Mutating a minibinder against L-rhamnose mutarotase

The target is L-rhamnose mutarotase, a bacterial enzyme that interconverts the alpha and beta forms of the sugar rhamnose. The site is a mostly helical patch where small alanines lie among charged and polar side chains.

Target sequence: MKRVGFTLKVKPELIEEYKAHHANVWPEMLDALRRHGWHNYTLFMRDDGLLFGYVEVPESFEKALAGMATEEVNARWQAMMAPYFENLSGAYADQSMVQLEEVFHLD

The starting minibinder, 85 residues long: NKKKEKEKEKREETKEIVEELIQAIRNTMDKLEKDGFSDDKIAFLKYNLQYAVGFVKNNPYASEQDKKDMEELTQEVKDVIAKYQ

The binder's first helix faces target residues S60, E62, K63, A66 and T70. Its second helix lies along the target from A66 to Q78 and reaches Y92, D94 and Q95. Each round mutates the best design so far, and mutations carry forward only if they improve on it. All structures and outcomes here are computed, not measured.

Round 1 makes Y47L+Q50V in the second helix. Binder Y47 rests against target A69, A75, Q78 and Y92 and hydrogen bonds to N74 and D94, while binder Q50 leans on Y92. Per the model, the pair probably lowers affinity sharply. L47 keeps only A75 and Y92, and V50 just grazes target A91 and Q95. Losing the tyrosine's reach and hydrogen bonds is a plausible cause, though Q50V may contribute.

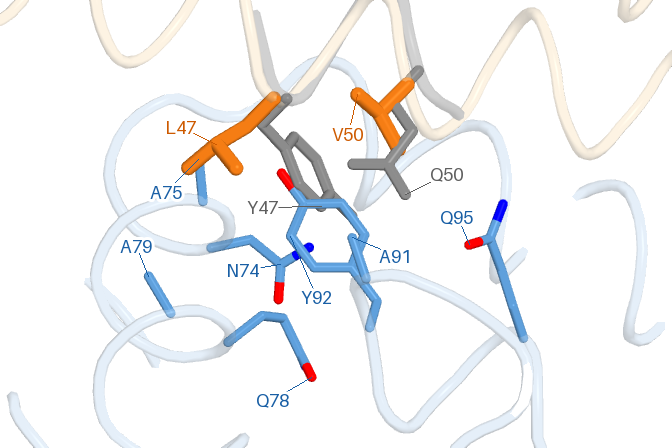
Y47L+Q50V near target N74, A75, Q78 and Y92, with old side chains in gray, new ones in orange and target residues in blue. Dashes in these pictures mark polar contacts in a single prediction; the discussion ignores those that don't recur across predictions.

Round 2 tries F44Y+Y51F on the same helix. Binder F44 covers target T70, E71 and E72, and binder Y51 sits on A66, A69 and Q95. Predicted binding holds steady. Y44 adds target A75 and a hydrogen bond to the T70 backbone, while F51 keeps the old contacts and adds L65. The hydroxyl at 51 looks dispensable, unless the two changes offset each other.

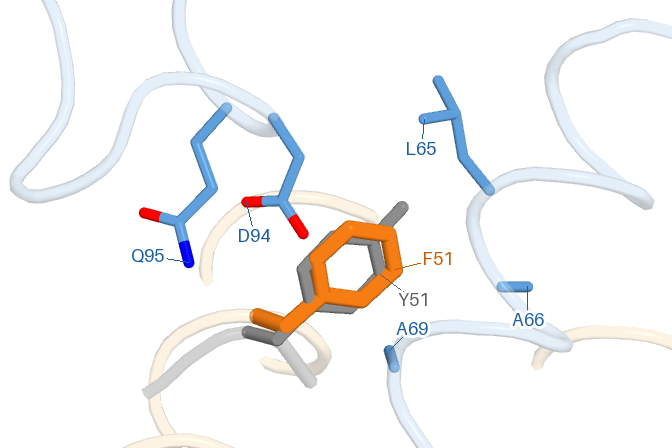
Y51F beside target L65, A66, A69 and Q95.

Round 3 replaces the same rings, over target T70 to E72 and around A69, with F44W+Y51L. The prediction is a severe impairment. The model finds no reliable placement for this binder, so contacts cannot explain the result.

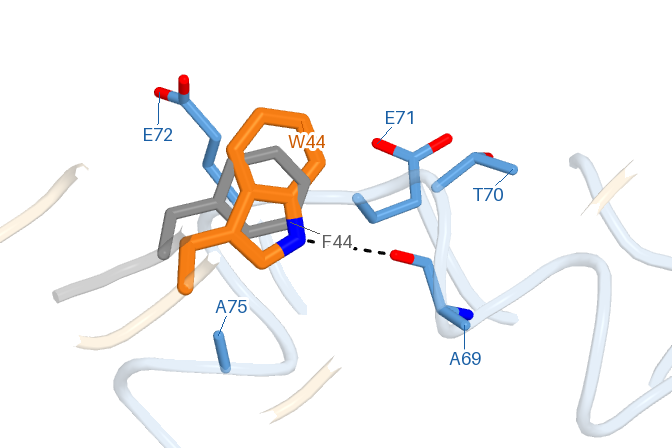
F44W with target T70, E71 and E72.

Round 4 is E16W+Y51M. Binder E16, in the first helix, forms a salt bridge with target K63, and Y51 meets A66, A69 and Q95. Given these mutations, the binder is expected to bind far worse. W16 lies against K63 with no charge to pair with it, binder E20 also loses its bridge to K63, and M51 lets go of A66. Lost charge pairing and the missing ring could both matter.

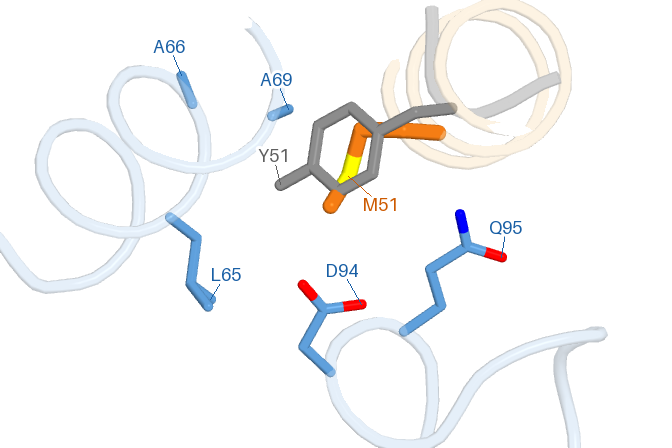
Y51M near target A66, A69 and Q95.

Round 5 brings E20L+N59S. Binder E20, in the first helix, pairs with target K63, while N59 sits in a loop with no steady target contact. If tested, this design is predicted to come out ahead. L20 trades the salt bridge for contact with target A66 and T70, whose methyl groups suit a nonpolar neighbor. Position 20 is the likelier source of the gain, through packing or removal of its charge, but it is not isolated. Both mutations carry forward.

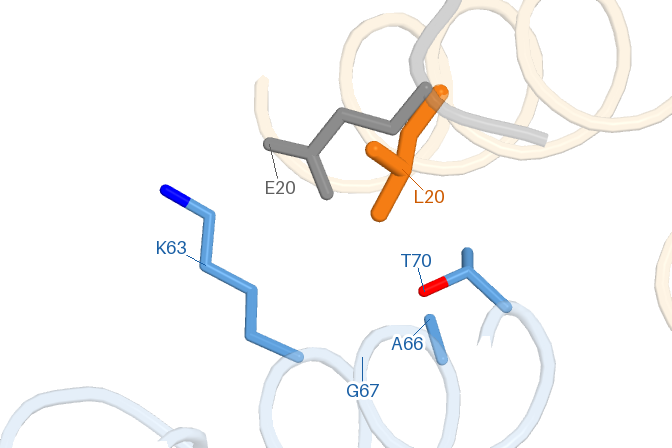
E20L among target K63, A66, G67 and T70.

Round 6 tests E33D+F44H. Binder E33, in the first helix, has no lasting target contact, and F44 spans target T70 to E72. Relative to the best design so far, the result is modelled as an equivalent binder. D33 stays unengaged and H44 retains only E72, which suggests that the phenylalanine's full footprint is not required.

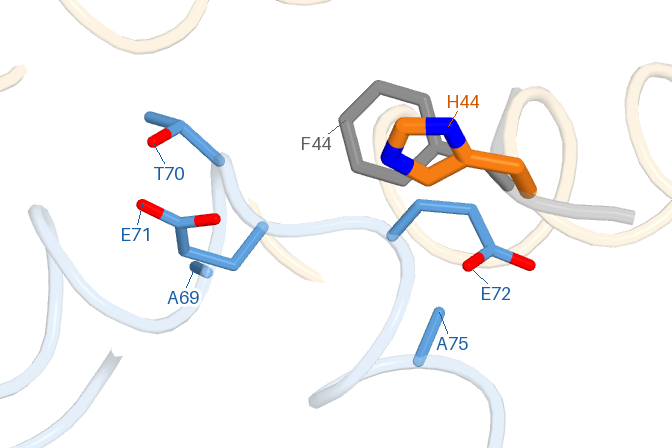
F44H beside target T70, E71 and E72.

Round 7 makes L21V+Y47N. Binder L21, in the first helix, brushes target A66, A69 and T70, and Y47 hydrogen bonds to N74 and D94. The model says affinity probably falls a long way. V21 loses touch with the target, while N47 contacts A75 and hydrogen bonds to Y92. Asparagine seems too short to span the surface that tyrosine covers.

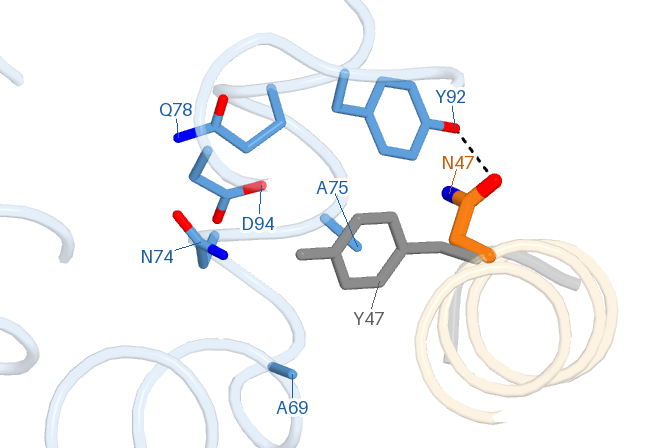
Y47N with target N74, A75, Y92 and D94.

Round 8 tries G54L+V80A, in the binder's second and third helices, where neither residue steadily touches the target. Computed binding stays about the same. L54 reaches target Q95 and A80 remains out of contact, so an added contact does not necessarily bring a gain.

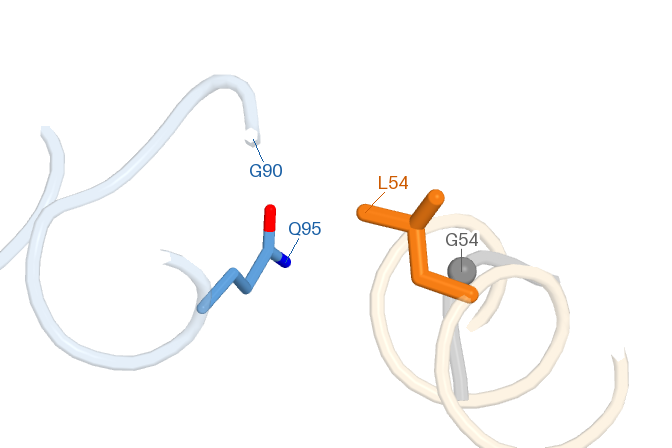
G54L near target G90 and Q95.

Round 9 is F44L+Y47D, replacing the binder's rings over target T70 to E72 and between A69 and Y92. A large impairment is predicted. L44 touches only E72, D47 keeps just a hydrogen bond to Y92, and binder Y51 slips off target A66. A short, charged side chain is probably a poor cover for the alanines beneath position 47.

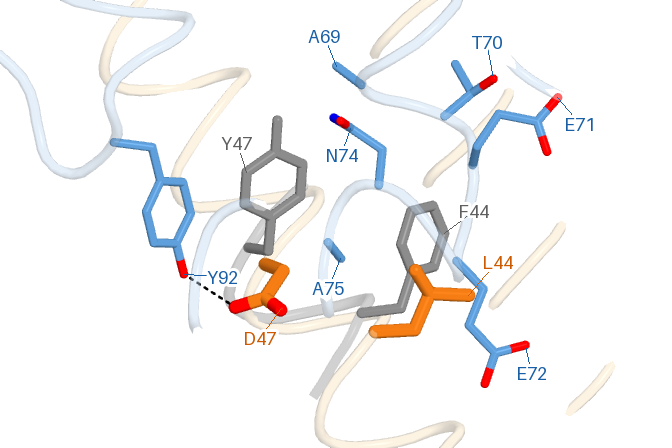
F44L+Y47D with target E72, N74, A75 and Y92.

Round 10 tests E13Q+K41E. Binder E13, in the first helix, hydrogen bonds to target S60 and rests on K63, close to the like charge of E62. Binder K41, in the second helix, grazes E72. With this pair, the model expects weaker binding. Q13 keeps the S60 bond but loses K63, and E41 makes no steady contact. Any relief near E62 may be outweighed by leaving K63 or by placing an acid near E72.

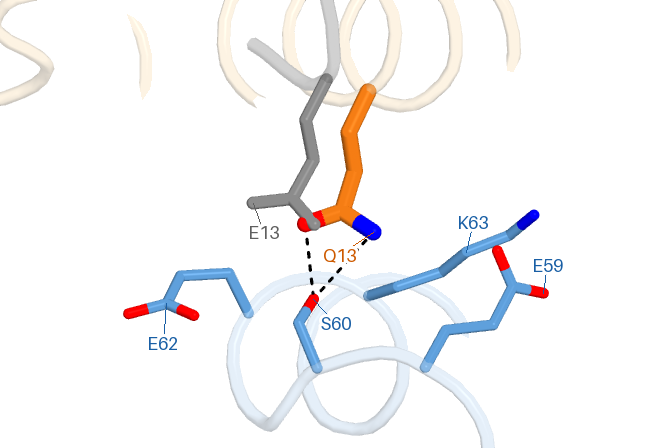
E13Q beside target S60, E62 and K63.

Round 11 makes Y47M+Y51T. Binder Y47 bonds to target N74 and D94, and Y51 now covers L65, A66, A69 and Q95. By prediction, this design should finish far behind the best so far. M47 touches A75 and Y92, while T51 only hydrogen bonds to Q95. Removing both rings probably leaves too much of the target's nonpolar surface uncovered.

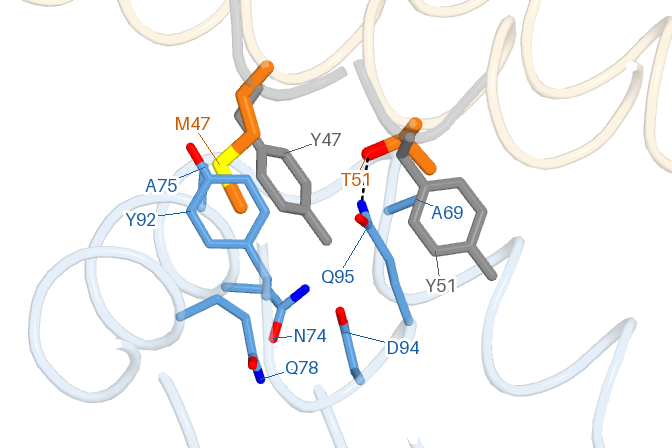
Y47M+Y51T with target A69, A75, Y92 and Q95.

Round 12 brings L21F+Y47R, changing the leucine that skims target A66, A69 and T70 and the tyrosine that reaches N74 and D94. It yields a much poorer predicted binder. F21 settles on A66 and T70, but R47 holds only A75 and Y92. Binder N48 also loses its hydrogen bond to the target A69 backbone, and Y51 loses A66, so the new side chains may disturb their neighbors' fit.

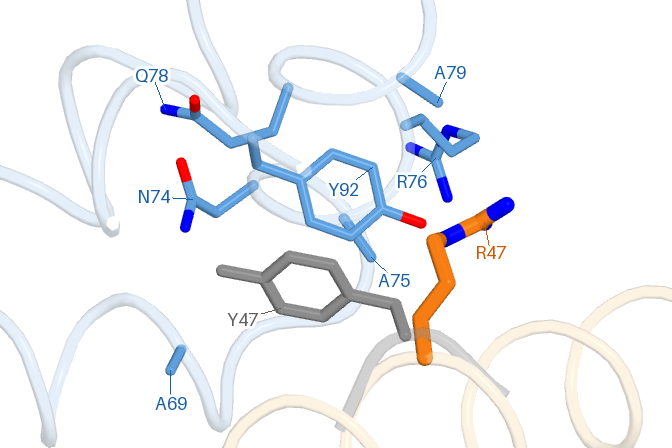
Y47R near target N74, A75, Q78 and Y92.

Round 13 tries L20N+Y47M. Binder L20 lies on target A66 and T70, and Y47 stretches from A69 to Y92 and D94. According to the model, affinity is probably unaltered. Yet N20 has no steady contact, and M47 keeps only A75 and Y92. Binder F44 gains target A75, but the contacts do not explain the tie. Evidently neither L20 nor Y47 is strictly required in this combination.

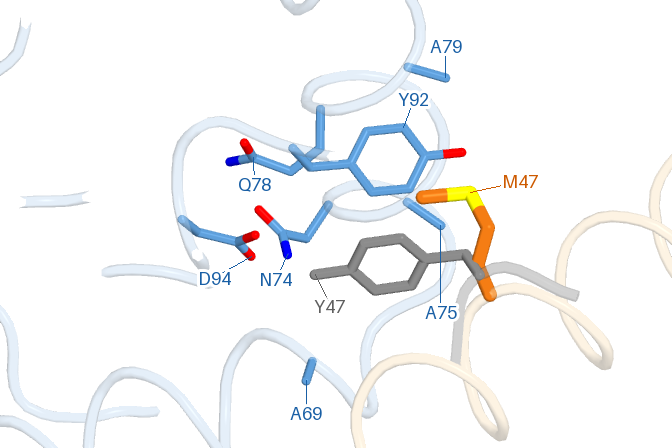
Y47M among target A75, Q78, Y92 and D94.

Round 14 is E16D+Y47F, shortening the acid paired with target K63 and removing the hydroxyl from the tyrosine bonded to N74 and D94. Predicted binding deteriorates. D16 keeps the salt bridge and F47 keeps the ring contacts, but the hydrogen bonds are gone. The hydroxyl may help when a ring occupies this spot, although methionine manages without it in round 13 and E16D could share the cost.

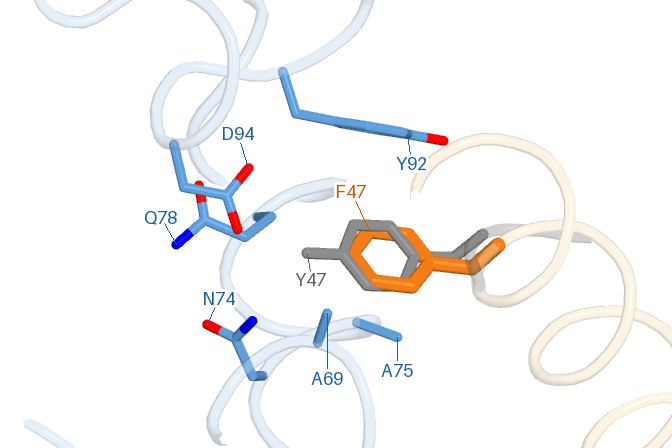
Y47F with target N74, Q78, Y92 and D94.

Round 15 tests I17R+L21R in the first helix. Binder I17 nestles against target E62, K63 and A66, and L21 lightly meets A66, A69 and T70. The computed verdict is a major impairment. R17 forms a salt bridge with E62 and R21 skims A66, but binder E13 loses its S60 bond and E16 its K63 bridge. The long, charged side chains appear to shift how the binder sits.

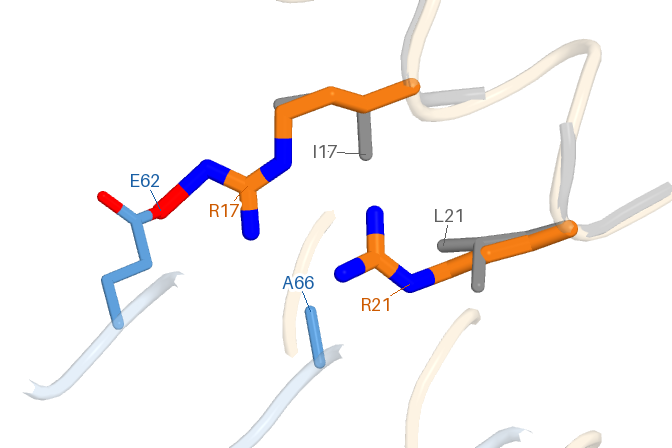
I17R+L21R near target E62 and A66, with the old binder laid onto the new pose.

Round 16 makes E13L+Q50D. Binder E13 engages target S60 and K63, and Q50 rests on Y92. So changed, the binder is expected to bind less well. L13 keeps K63 but its side chain cannot hydrogen bond to S60, and D50 only brushes target A91, Y92 and Q95. Either loss could account for the decline.

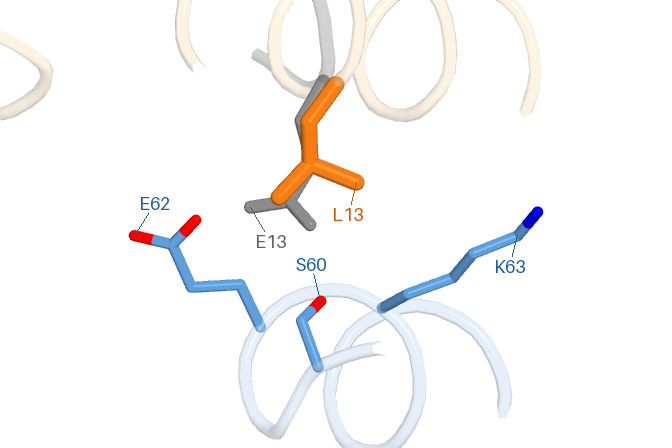
E13L beside target S60, E62 and K63.

Round 17 brings E13K+D40G, reversing the charge next to target S60, E62 and K63 and removing a second-helix side chain with no steady contact. The model puts it far behind the best design so far. K13 gives up S60 and K63 for a faint touch on target E59, and G40 hardly reaches E72. Repulsion from K63 may contribute, as may glycine's tendency to loosen a helix.

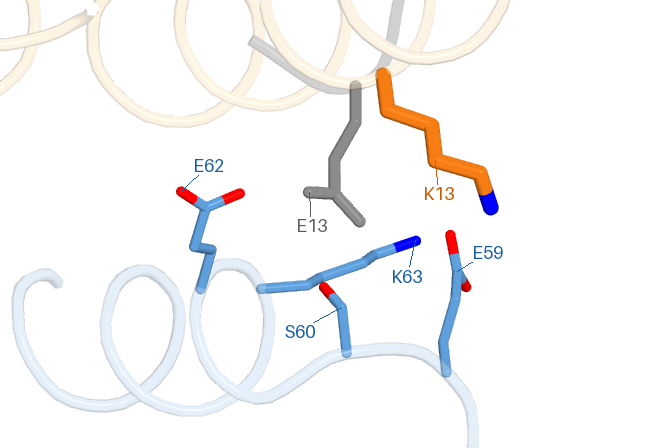
E13K with target E59, S60, E62 and K63.

Round 18 tries A43G+N48A in the second helix. Binder A43 has no steady target contact, and N48 hydrogen bonds to the backbone of target A69. The pair makes a much better predicted binder. G43 remains out of contact and A48 only grazes A69, while binder D40 gains a salt bridge with target R76, near the like charge of E72. Smaller side chains may let the helix seat better, or spare the cost of burying a polar amide, but neither mutation is isolated. Both carry forward.

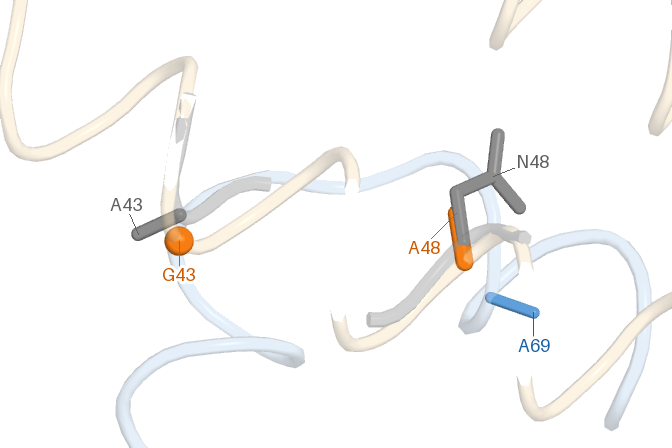
A43G+N48A with target A69.

Round 19 is I22R+Y47M. Binder I22, in the first helix, makes no lasting target contact, while Y47 lies against A69, A75, Q78, Y92 and D94 and bonds to N74 and D94. Per the model, the pair probably lowers affinity. R22 stays off the target, and M47 retains A75, Q78 and Y92 without the hydrogen bonds. Binder K10 also loses a salt bridge with target E62. Since round 13 tolerates Y47M, the cost may come from I22R or from the changed surroundings.

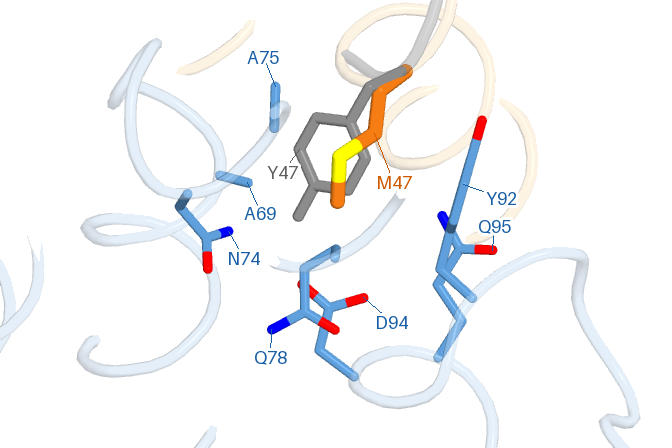
Y47M near target N74, A75, Q78, Y92 and D94.

The best design overall comes from round 18. It carries E20L+A43G+N48A+N59S and is predicted to bind far better than the start, with a confidently modelled interface.

Final sequence: NKKKEKEKEKREETKEIVELLIQAIRNTMDKLEKDGFSDDKIGFLKYALQYAVGFVKNSPYASEQDKKDMEELTQEVKDVIAKYQ

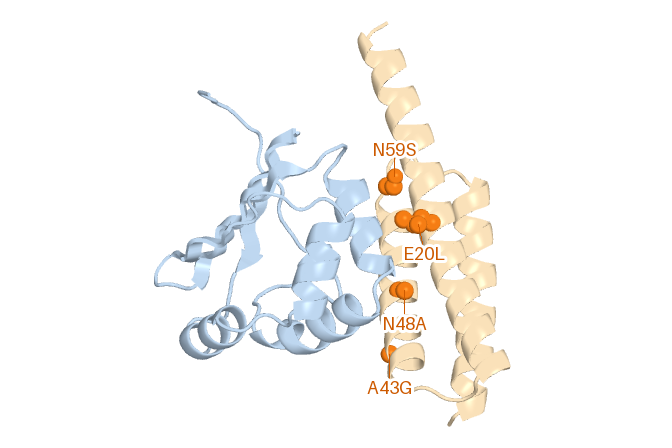
The final complex, with the target in pale blue, the binder in pale orange and side chains that differ from the start as orange spheres.

The predictions favor a second helix that lays aromatic rings across the target's alanine-rich surface. Tyrosine is the best-supported choice at binder position 47, where it covers target A69, A75, Q78 and Y92 and bonds to N74 and D94. Every design that replaces it falls behind except one with methionine, though each has a second mutation. Position 51 does best with tyrosine or phenylalanine over target A66 and A69, and position 44 accepts phenylalanine, tyrosine or histidine. Nearby, glycine at 43 and alanine at 48 are favored as a pair, even at the price of a hydrogen bond.

On the first helix, the predictions favor glutamates at 13 and 16 facing target S60 and K63, isoleucine at 17, and an uncharged residue such as leucine at 20. Salt bridges from binder K10, D40 and K41 to target E62, R76 and E72, respectively, complete the rim. The changes to avoid, judging from these paired mutations, are short or charged side chains at 47, loss of the ring at 51, arginines at 17 and 21, and lysine at 13.